Target, a HEPN domain-containing protein: MKVKDCSKCRKDILKAARDEYIKSQYAILQDCAFTFAIYATVGTLTAMVRRGRSKEYIQKLFDDIVMIYDTPQLFGKDISVGDLKRSLEKEYGIDFNRINVHIEDEKAFIKSLNEGEKNGTNRT

Starting minibinder: SARRRFADRVLRLLGLSEEQVREAARFIADYAEEKSGRRPTRKDNLLAFARFLERYSDARELVAQFYRWIASQ

Modelled complex:
Amino acid sequence: MKVKDCSKCRKDILKAARDEYIKSQYAILQDCAFTFAIYATVGTLTAMVRRGRSKEYIQKLFDDIVMIYDTPQLFGKDISVGDLKRSLEKEYGIDFNRINVHIEDEKAFIKSLNEGEKNGTNRT
Amino acid sequence: SARRRFADRVLRLLGLSEEQVREAARFIADYAEEKSGRRPTRKDNLLAFARFLERYSDARELVAQFYRWIASQ
């Protein structure tokens, strides 16, 4: 163990601290992205519940959404999310500007995720 | 971890370049700390992330991907 403090040692310590800070910030970003994806997925699945879809259908849809995220080849290498968005606008008349109203009440969303207050009690 | 691998895929699907991912991480850290005036909580970070998404139109496309798949049923 050493308590030696020199100019070179300070540079190495500062670099290590900066690297650890960047790693922790990236982990935070990953947590945020994951939470947002869950938020968006819950909204989509809930819409299908409101349309009267069965529990089995909802589970299959969720599995398919997860599979799409894990299967880049389903979209091809030259197809971006932007390309898919434009296709939906053109072929189905979807107006995605209606979605960009705002992200409201993230506190309530986070609370439901952390406290387990979701109505996911219908297990078999 | 599977949760982190999923999060990375979500970021990629949002269309963020590697540089934009680094920018997002820095924005979240700076915005959350500045607004809270202390060490950010998870809530502070999520709020900052939401503000970052409002700055980048590509964040809007996550929902478009879900809608395209559903609409094709």

All structures are computed rather than measured, as is each verdict on whether a change strengthens, weakens or maintains binding.

## Candidate 1

Arg4→His/Arg9→Phe alters helix 1 of the binder, where Arg4 rests on target Gln30 and Arg9 forms a salt bridge with target Asp70 and a hydrogen bond to the Tyr69 backbone. Predicted affinity is about the same, so the starting sequence remains the working design. His4 still meets Gln30, while Phe9 only lies against Tyr69, suggesting that the polar contacts of Arg9 are dispensable here.

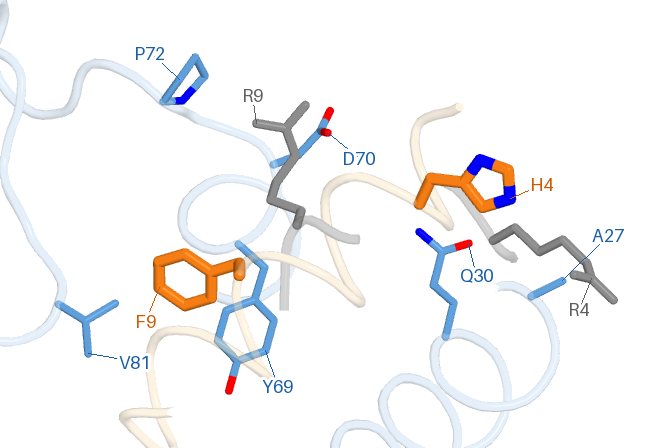
Arg9→Phe/Arg4→His near target Gln30, Tyr69 and Asp70, with old side chains in gray, new ones in orange and target residues in blue. Dashes in these pictures mark polar contacts in a single prediction; the text goes by what most predictions agree on, which may be fewer bonds.

## Candidate 2

In Phe6→Ile/Val21→Phe/Leu46→Ile/Ile70→Val, the original Phe6 touches target Phe34, Ala37 and Tyr69, Val21 touches Tyr26 and Leu29, and Leu46 touches Cys32 and Thr35. Binder Ile70 has no consistent partner. The candidate underperforms in silico and is dropped. It cannot be placed reliably on the target, so contacts do not reveal which change is responsible.

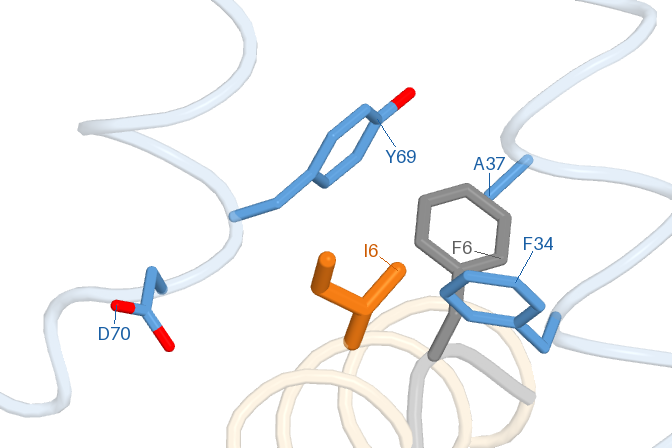
Phe6→Ile beside target Phe34, Ala37 and Tyr69.

## Candidate 3

Leu11→His replaces a helix 1 side chain lying against target Leu29 and Ala33. By the model, binding is about as likely as before, and Leu11 stays. The binder shifts and His11 finds no lasting contact, while binder Val10 trades target Ala37 for Gln30. The rearrangement may compensate for the lost leucine packing.

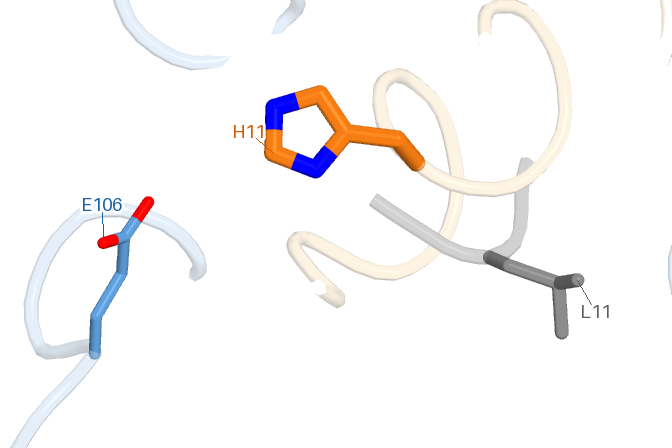
Leu11→His with target Glu106, the old binder superimposed on the new pose.

## Candidate 4

Gln65→Arg changes a helix 4 residue with no persistent target contact. The result is expected to be a stronger binder and becomes the working design. Arg65 only grazes target Tyr39, Val101 and Ile103, but the binder repositions: its Asp58 and Glu61 gain backbone hydrogen bonds with target Asn100, and Glu61 meets Val101. The benefit may therefore be largely indirect.

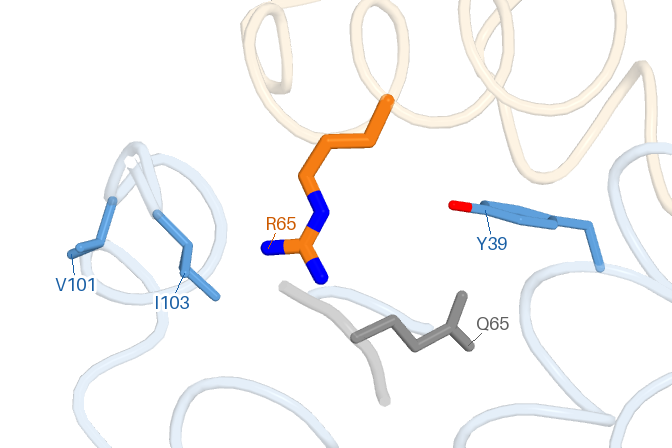
Gln65→Arg near target Tyr39, Val101 and Ile103, with the old binder overlaid on the new pose.

## Candidate 5

Phe6→Met/Arg42→Tyr replaces the ring lying on target Phe34, Ala37 and Tyr69, and a helix 3 arginine that pairs with target Asp31 and hydrogen-bonds to Thr35. Predicted affinity is much lower, and neither change is kept. In a shifted pose, Met6 retains its partners and Tyr42 still bonds to Thr35, but the salt bridge disappears and binder Phe49 leaves target Ala33 and Phe36. Both the missing charge pair and the disturbed hydrophobic packing could contribute.

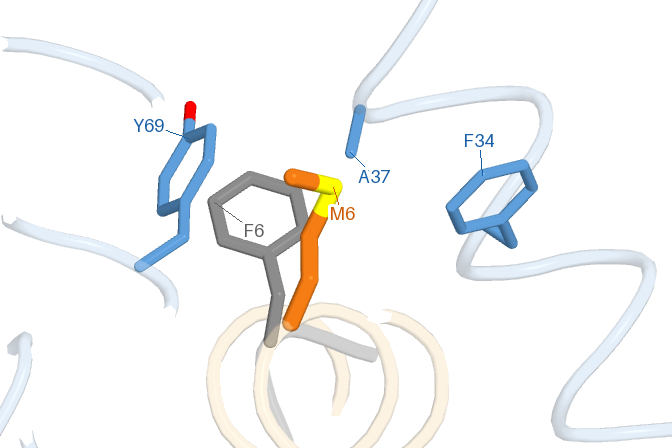
Phe6→Met among target Phe34, Ala37 and Tyr69, with the old binder aligned to the new pose.

## Candidate 6

Ala25→Val/Leu53→Trp/Ala59→Thr/Arg68→Tyr spans helices 2 to 4. Beforehand, Ala25 contacts target Gln25, Leu53 contacts Phe36, loop residue Ala59 brushes Asn100, and Arg68 has no stable partner. The candidate underperforms heavily in silico and is discarded. No reliable bound arrangement emerges, so crowding by the larger residues at binder positions 25 and 53 is only a conjecture.

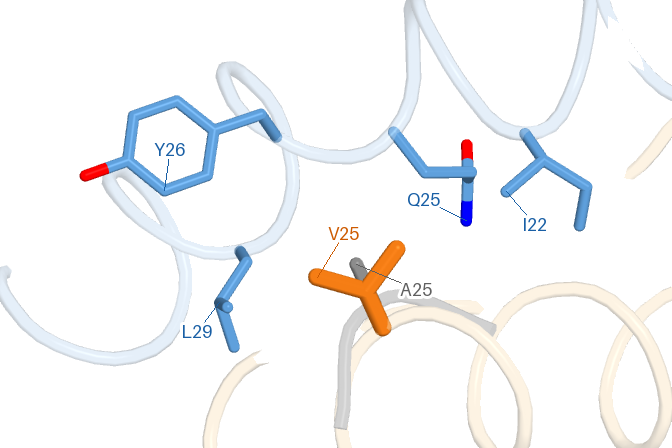
Ala25→Val near target Gln25, Tyr26 and Leu29, with the variant placed on the earlier design's pose.

## Candidate 7

The changes are Asp8→Val/Arg9→Tyr/Arg26→Ile/Ala29→Val. Binder Asp8 hydrogen-bonds to target Tyr26 and Gln30, Arg9 pairs with Asp70, Arg26 lies near the like-charged target Arg18, and Ala29 touches Tyr21 and Gln25. A weaker binder is expected, and the working design stands. Val8 loses contact, Tyr9 rests on target Tyr69 and Val81, Ile26 skims Gln25, and Val29 stays on Gln25. Since candidate 1 tolerates an aromatic residue at position 9, the lost Asp8 bonds or the bulkier Val29 are likelier causes.

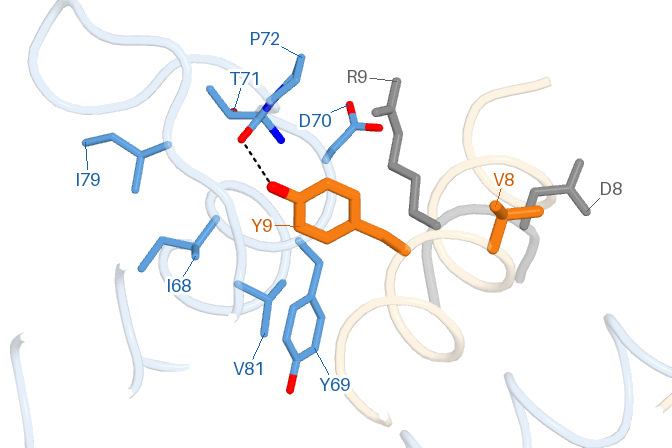
Arg9→Tyr/Asp8→Val with target Tyr69, Asp70 and Val81.

## Candidate 8

Leu11→Phe/Asp30→Glu enlarges the leucine on target Leu29 and Ala33 and lengthens a helix 2 residue with no regular target contact. The pair is predicted to destabilize the complex and is not retained. Phe11 keeps the same partners and Glu30 gains none, but binder Ile28 loses target Leu29 and binder Glu61 loses Val101. The larger ring may displace neighboring packing.

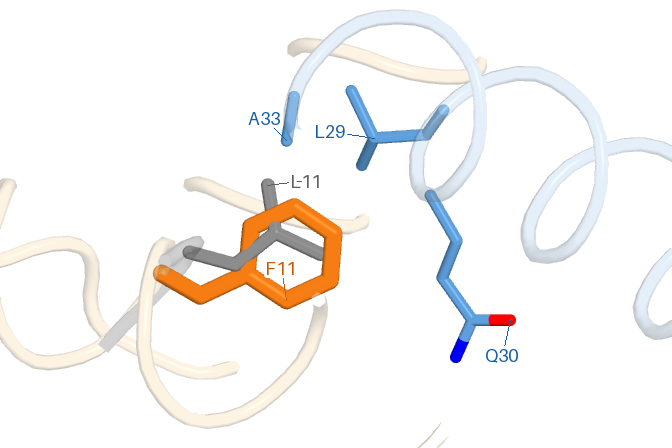
Leu11→Phe against target Leu29, Gln30 and Ala33.

## Candidate 9

Leu13→Phe/Val21→Ile/Glu61→Tyr/Ala71→Arg involves helices 1, 2 and 4. Binder Leu13 touches target Tyr69, Phe75 and Val81, Val21 touches Tyr26, Glu61 engages the Asn100–His102 loop, and Ala71 lacks a steady partner. The candidate outperforms the working design in silico, and all four changes carry forward.

Phe13 nestles among target Ile68, Tyr69, Ser80, Val81 and Leu84, with a main-chain hydrogen bond to Val81. Tyr61 moves to target Lys85, Phe96 and Ile99, Ile21 stays on Tyr26, and Arg71 just reaches Glu106. Binder Glu54 gains hydrogen bonds to target His102 and Ile103 as those to Asn100 lapse. The new rings plausibly cover these largely hydrophobic patches better, although this candidate cannot apportion the gain.

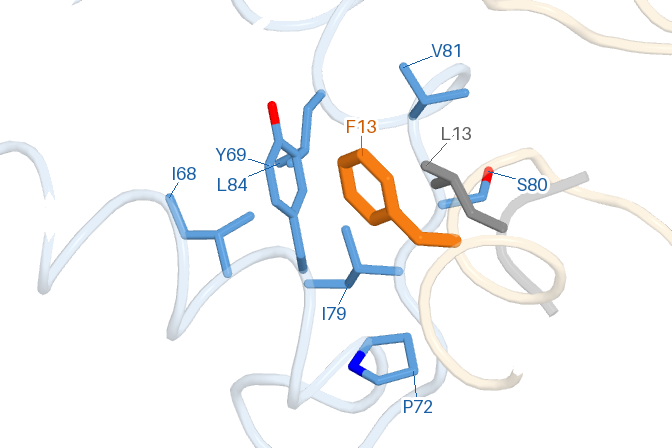
Leu13→Phe amid target Ile68, Tyr69, Val81 and Leu84.

## Candidate 10

Asn45→Met/Ala59→Leu alters a helix 3 contact with target Ile28 and a loop contact with target Val81. Predicted affinity is lower, so both changes are set aside. The new residues keep those partners, but the binder moves, and its Glu54 loses the hydrogen bonds to target His102 and Ile103. Added bulk may be pushing it out of register.

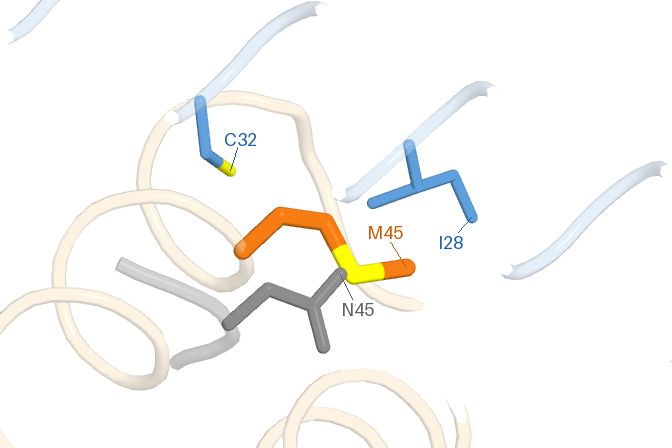
Asn45→Met beside target Ile28 and Cys32.

## Candidate 11

With Phe6→Asn/Leu14→Met/Ala24→Ile/Asn45→Tyr, the outgoing Phe6 contacts target Phe34, Val66, Tyr69 and Asp70, while the others touch target Phe36, Leu29 and Ile28, respectively. The model makes this candidate far less likely to bind, and it is dropped. The pose shifts, Asn6 keeps only Phe34, and Met14 leaves Phe36 to graze Val81, while Ile24 and Tyr45 hold their partners. Binder Phe13 also loses its main-chain bond. Eroded helix 1 packing is a plausible cause.

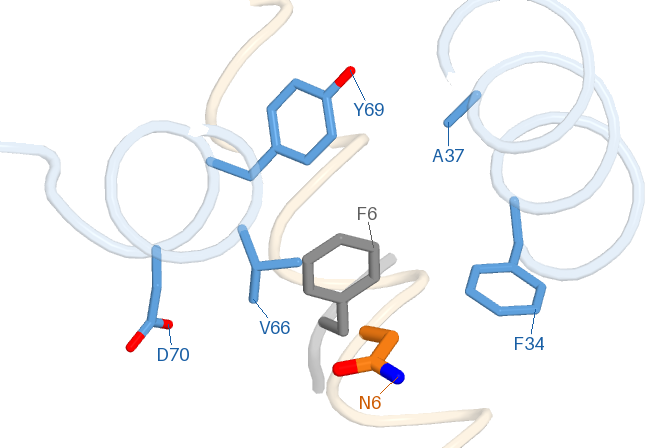
Phe6→Asn with target Phe34, Val66, Tyr69 and Asp70.

## Candidate 12

Asp58→Glu/Tyr61→Phe lengthens a loop residue touching target Gly82 and removes the hydroxyl from the ring on target Lys85, Phe96 and Ile99. The changes are predicted to stabilize the complex, and both enter the working design. Phe61 keeps the same partners, while Glu58 adds a salt bridge to target Arg86 and a backbone hydrogen bond with Lys85. Glutamate's longer reach may explain the gain, though the less polar ring could also help.

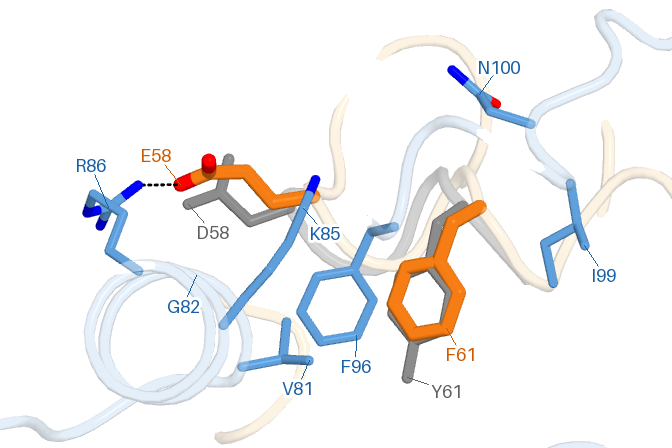
Tyr61→Phe/Asp58→Glu near target Lys85, Arg86, Phe96 and Ile99.

## Candidate 13

In Arg4→Gln/Leu11→Asn/Ala29→Val/Glu54→Lys, the original Arg4 meets target Gln30, Leu11 meets Leu29 and Ala33, Ala29 meets Gln25, and Glu54 hydrogen-bonds to His102 and the Ile103 backbone. A much weaker binder is expected, and nothing is kept. Gln4 adds a hydrogen bond to Gln30 and Val29 stays on Gln25, but Asn11 loses Ala33 and Lys54 disengages. Binder Arg51 also leaves target Ile103 and Glu104. The charge reversal may loosen this edge of the interface, although its effect is not isolated.

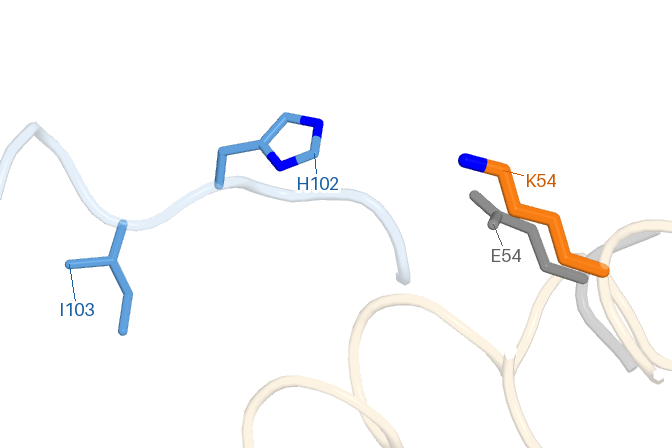
Glu54→Lys beside target His102 and Ile103.

## Candidate 14

Arg60→Tyr replaces a helix 4 residue in marginal contact with target Asn100. The candidate performs comparably in silico, and Arg60 remains. Tyr60 hydrogen-bonds to target Asn97, while binder Arg51, Glu54 and Glu58 lose polar links to target Glu104, His102 and Lys85, respectively. Gains and losses may roughly cancel.

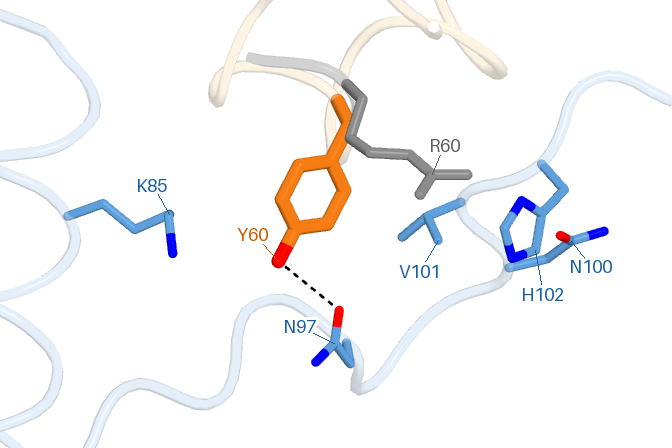
Arg60→Tyr near target Asn97, Asn100 and His102.

## Candidate 15

Phe6→Val/Phe13→Ile exchanges two helix 1 rings for branched side chains. Phe6 lies on target Phe34, Ala37 and Tyr69, and Phe13 occupies the patch around target Ile68, Val81 and Leu84. Computed affinity is lower, so both rings stay. Val6 reaches only Phe34, and Ile13 keeps Tyr69 and Val81 but loses Ile68, Ser80 and Leu84. The smaller residues probably underfill one or both sites.

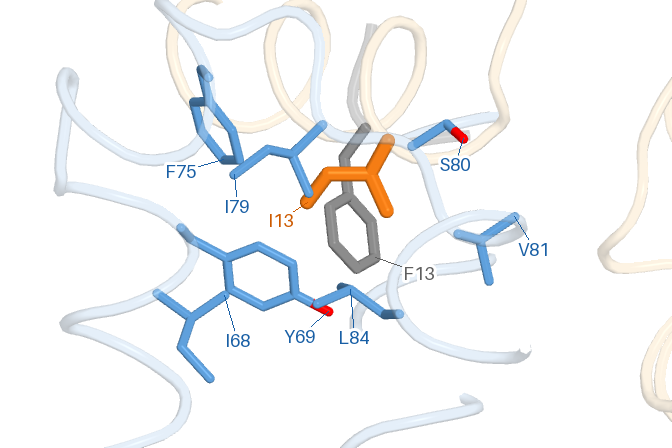
Phe13→Ile with target Ile68, Tyr69, Val81 and Leu84.

## Candidate 16

Phe13→Leu alone restores the starting residue where the ring contacts target Ile68, Tyr69, Ser80, Val81 and Leu84. Binding is less likely, by the model, and Phe13 is retained. Leucine preserves the main-chain bond to Val81 but no longer reaches Ile68 or Leu84. This points to the ring's broader packing as useful in itself, and suggests that it contributes in candidate 9.

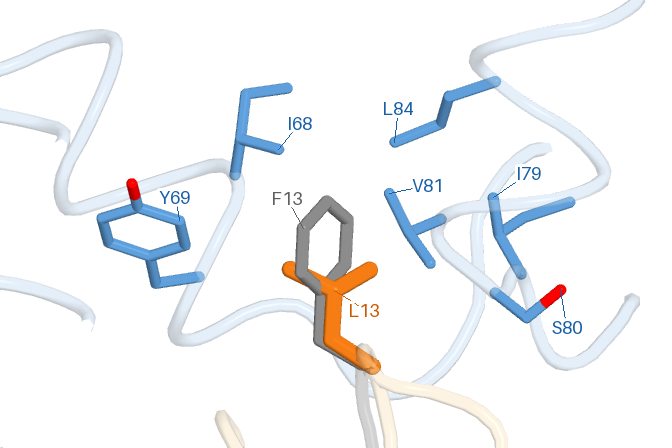
Phe13→Leu among target Ile68, Tyr69, Ser80, Val81 and Leu84.

## Candidate 17

Arg51→Met removes the charge from a helix 3 residue that lies on target Ile103 and pairs with Glu104. Predicted affinity is essentially unchanged, and the working design keeps Arg51. Met51 still covers Ile103, while the salt bridge and the bond from binder Glu54 to target His102 are lost. Neither polar link appears essential.

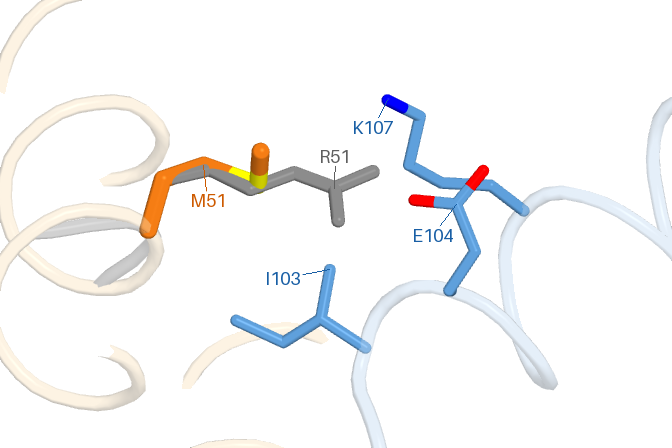
Arg51→Met next to target Ile103, Glu104 and Lys107.

## Candidate 18

Phe66→His/Arg68→His alters helix 4, where Phe66 rests on target Thr35, Phe36 and Tyr39, and Arg68 touches target Ile110 and forms a salt bridge with Glu106. The combination is predicted to destabilize the complex and is not adopted. His66 keeps only Phe36, and His68 has no lasting contact. Reduced hydrophobic coverage, the missing charge pair or both could be responsible.

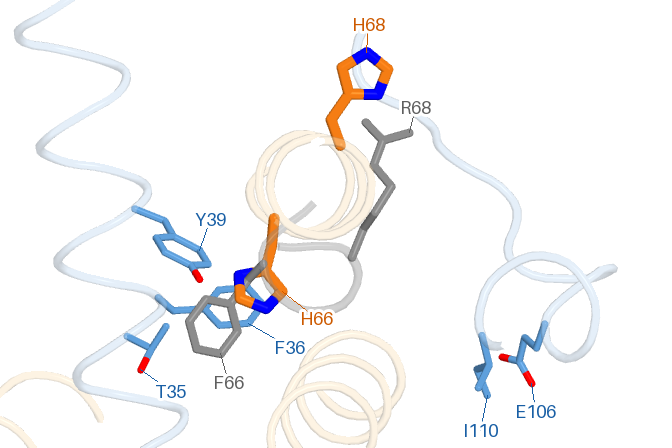
Phe66→His/Arg68→His with target Thr35, Phe36, Tyr39, Glu106 and Ile110.

## The resulting design

Candidate 12 is the best overall and is expected to be a far stronger binder than the start. It carries Leu13→Phe/Val21→Ile/Asp58→Glu/Glu61→Phe/Gln65→Arg/Ala71→Arg, and its interface is predicted with confidence.

Final sequence: SARRRFADRVLRFLGLSEEQIREAARFIADYAEEKSGRRPTRKDNLLAFARFLERYSEARFLVARFYRWIRSQ

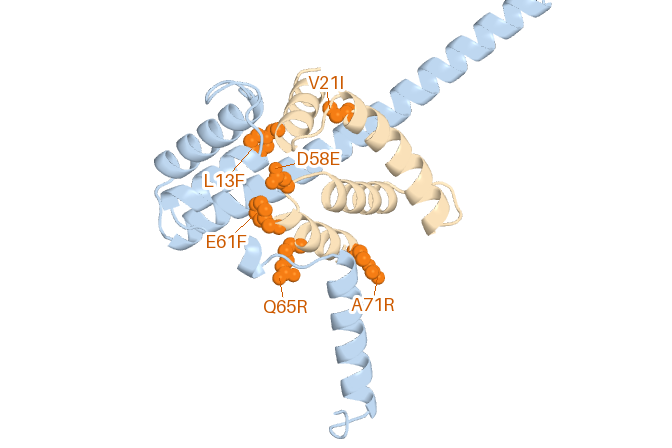
The whole final complex, with the target in pale blue, the binder in pale orange and side chains that differ from the start as orange spheres.

The predictions favor a hydrophobic face along the target helix bearing Leu29, Ala33, Phe34 and Phe36, supplied by binder Phe6, Val10, Leu11, Phe49, Leu53, Leu62 and Phe66. They also favor rings at binder position 13, reaching target Ile68 and Leu84, and position 61, against target Phe96 and Ile99. Single changes support Phe13 and Arg65, the latter perhaps acting through the pose, whereas support for Phe61 comes only from combinations.

Around this core, the favored design places complementary polar groups: binder Asp8 at target Tyr26 and Gln30, Arg42 at Asp31, Glu54 at His102 and Ile103, Glu58 at Arg86, and Arg68 at Glu106. Binder positions 4, 9, 11, 51 and 60 each accept at least one substitution with little predicted effect.

The predictions argue against shrinking Phe13 and, less directly, against replacing Phe6 or Phe66, removing the charges at binder positions 8, 42, 54 and 68, or enlarging binder Ala25, Ala29, Asn45 and Ala59. These latter warnings rest on combined changes, so the cost of each alone remains uncertain.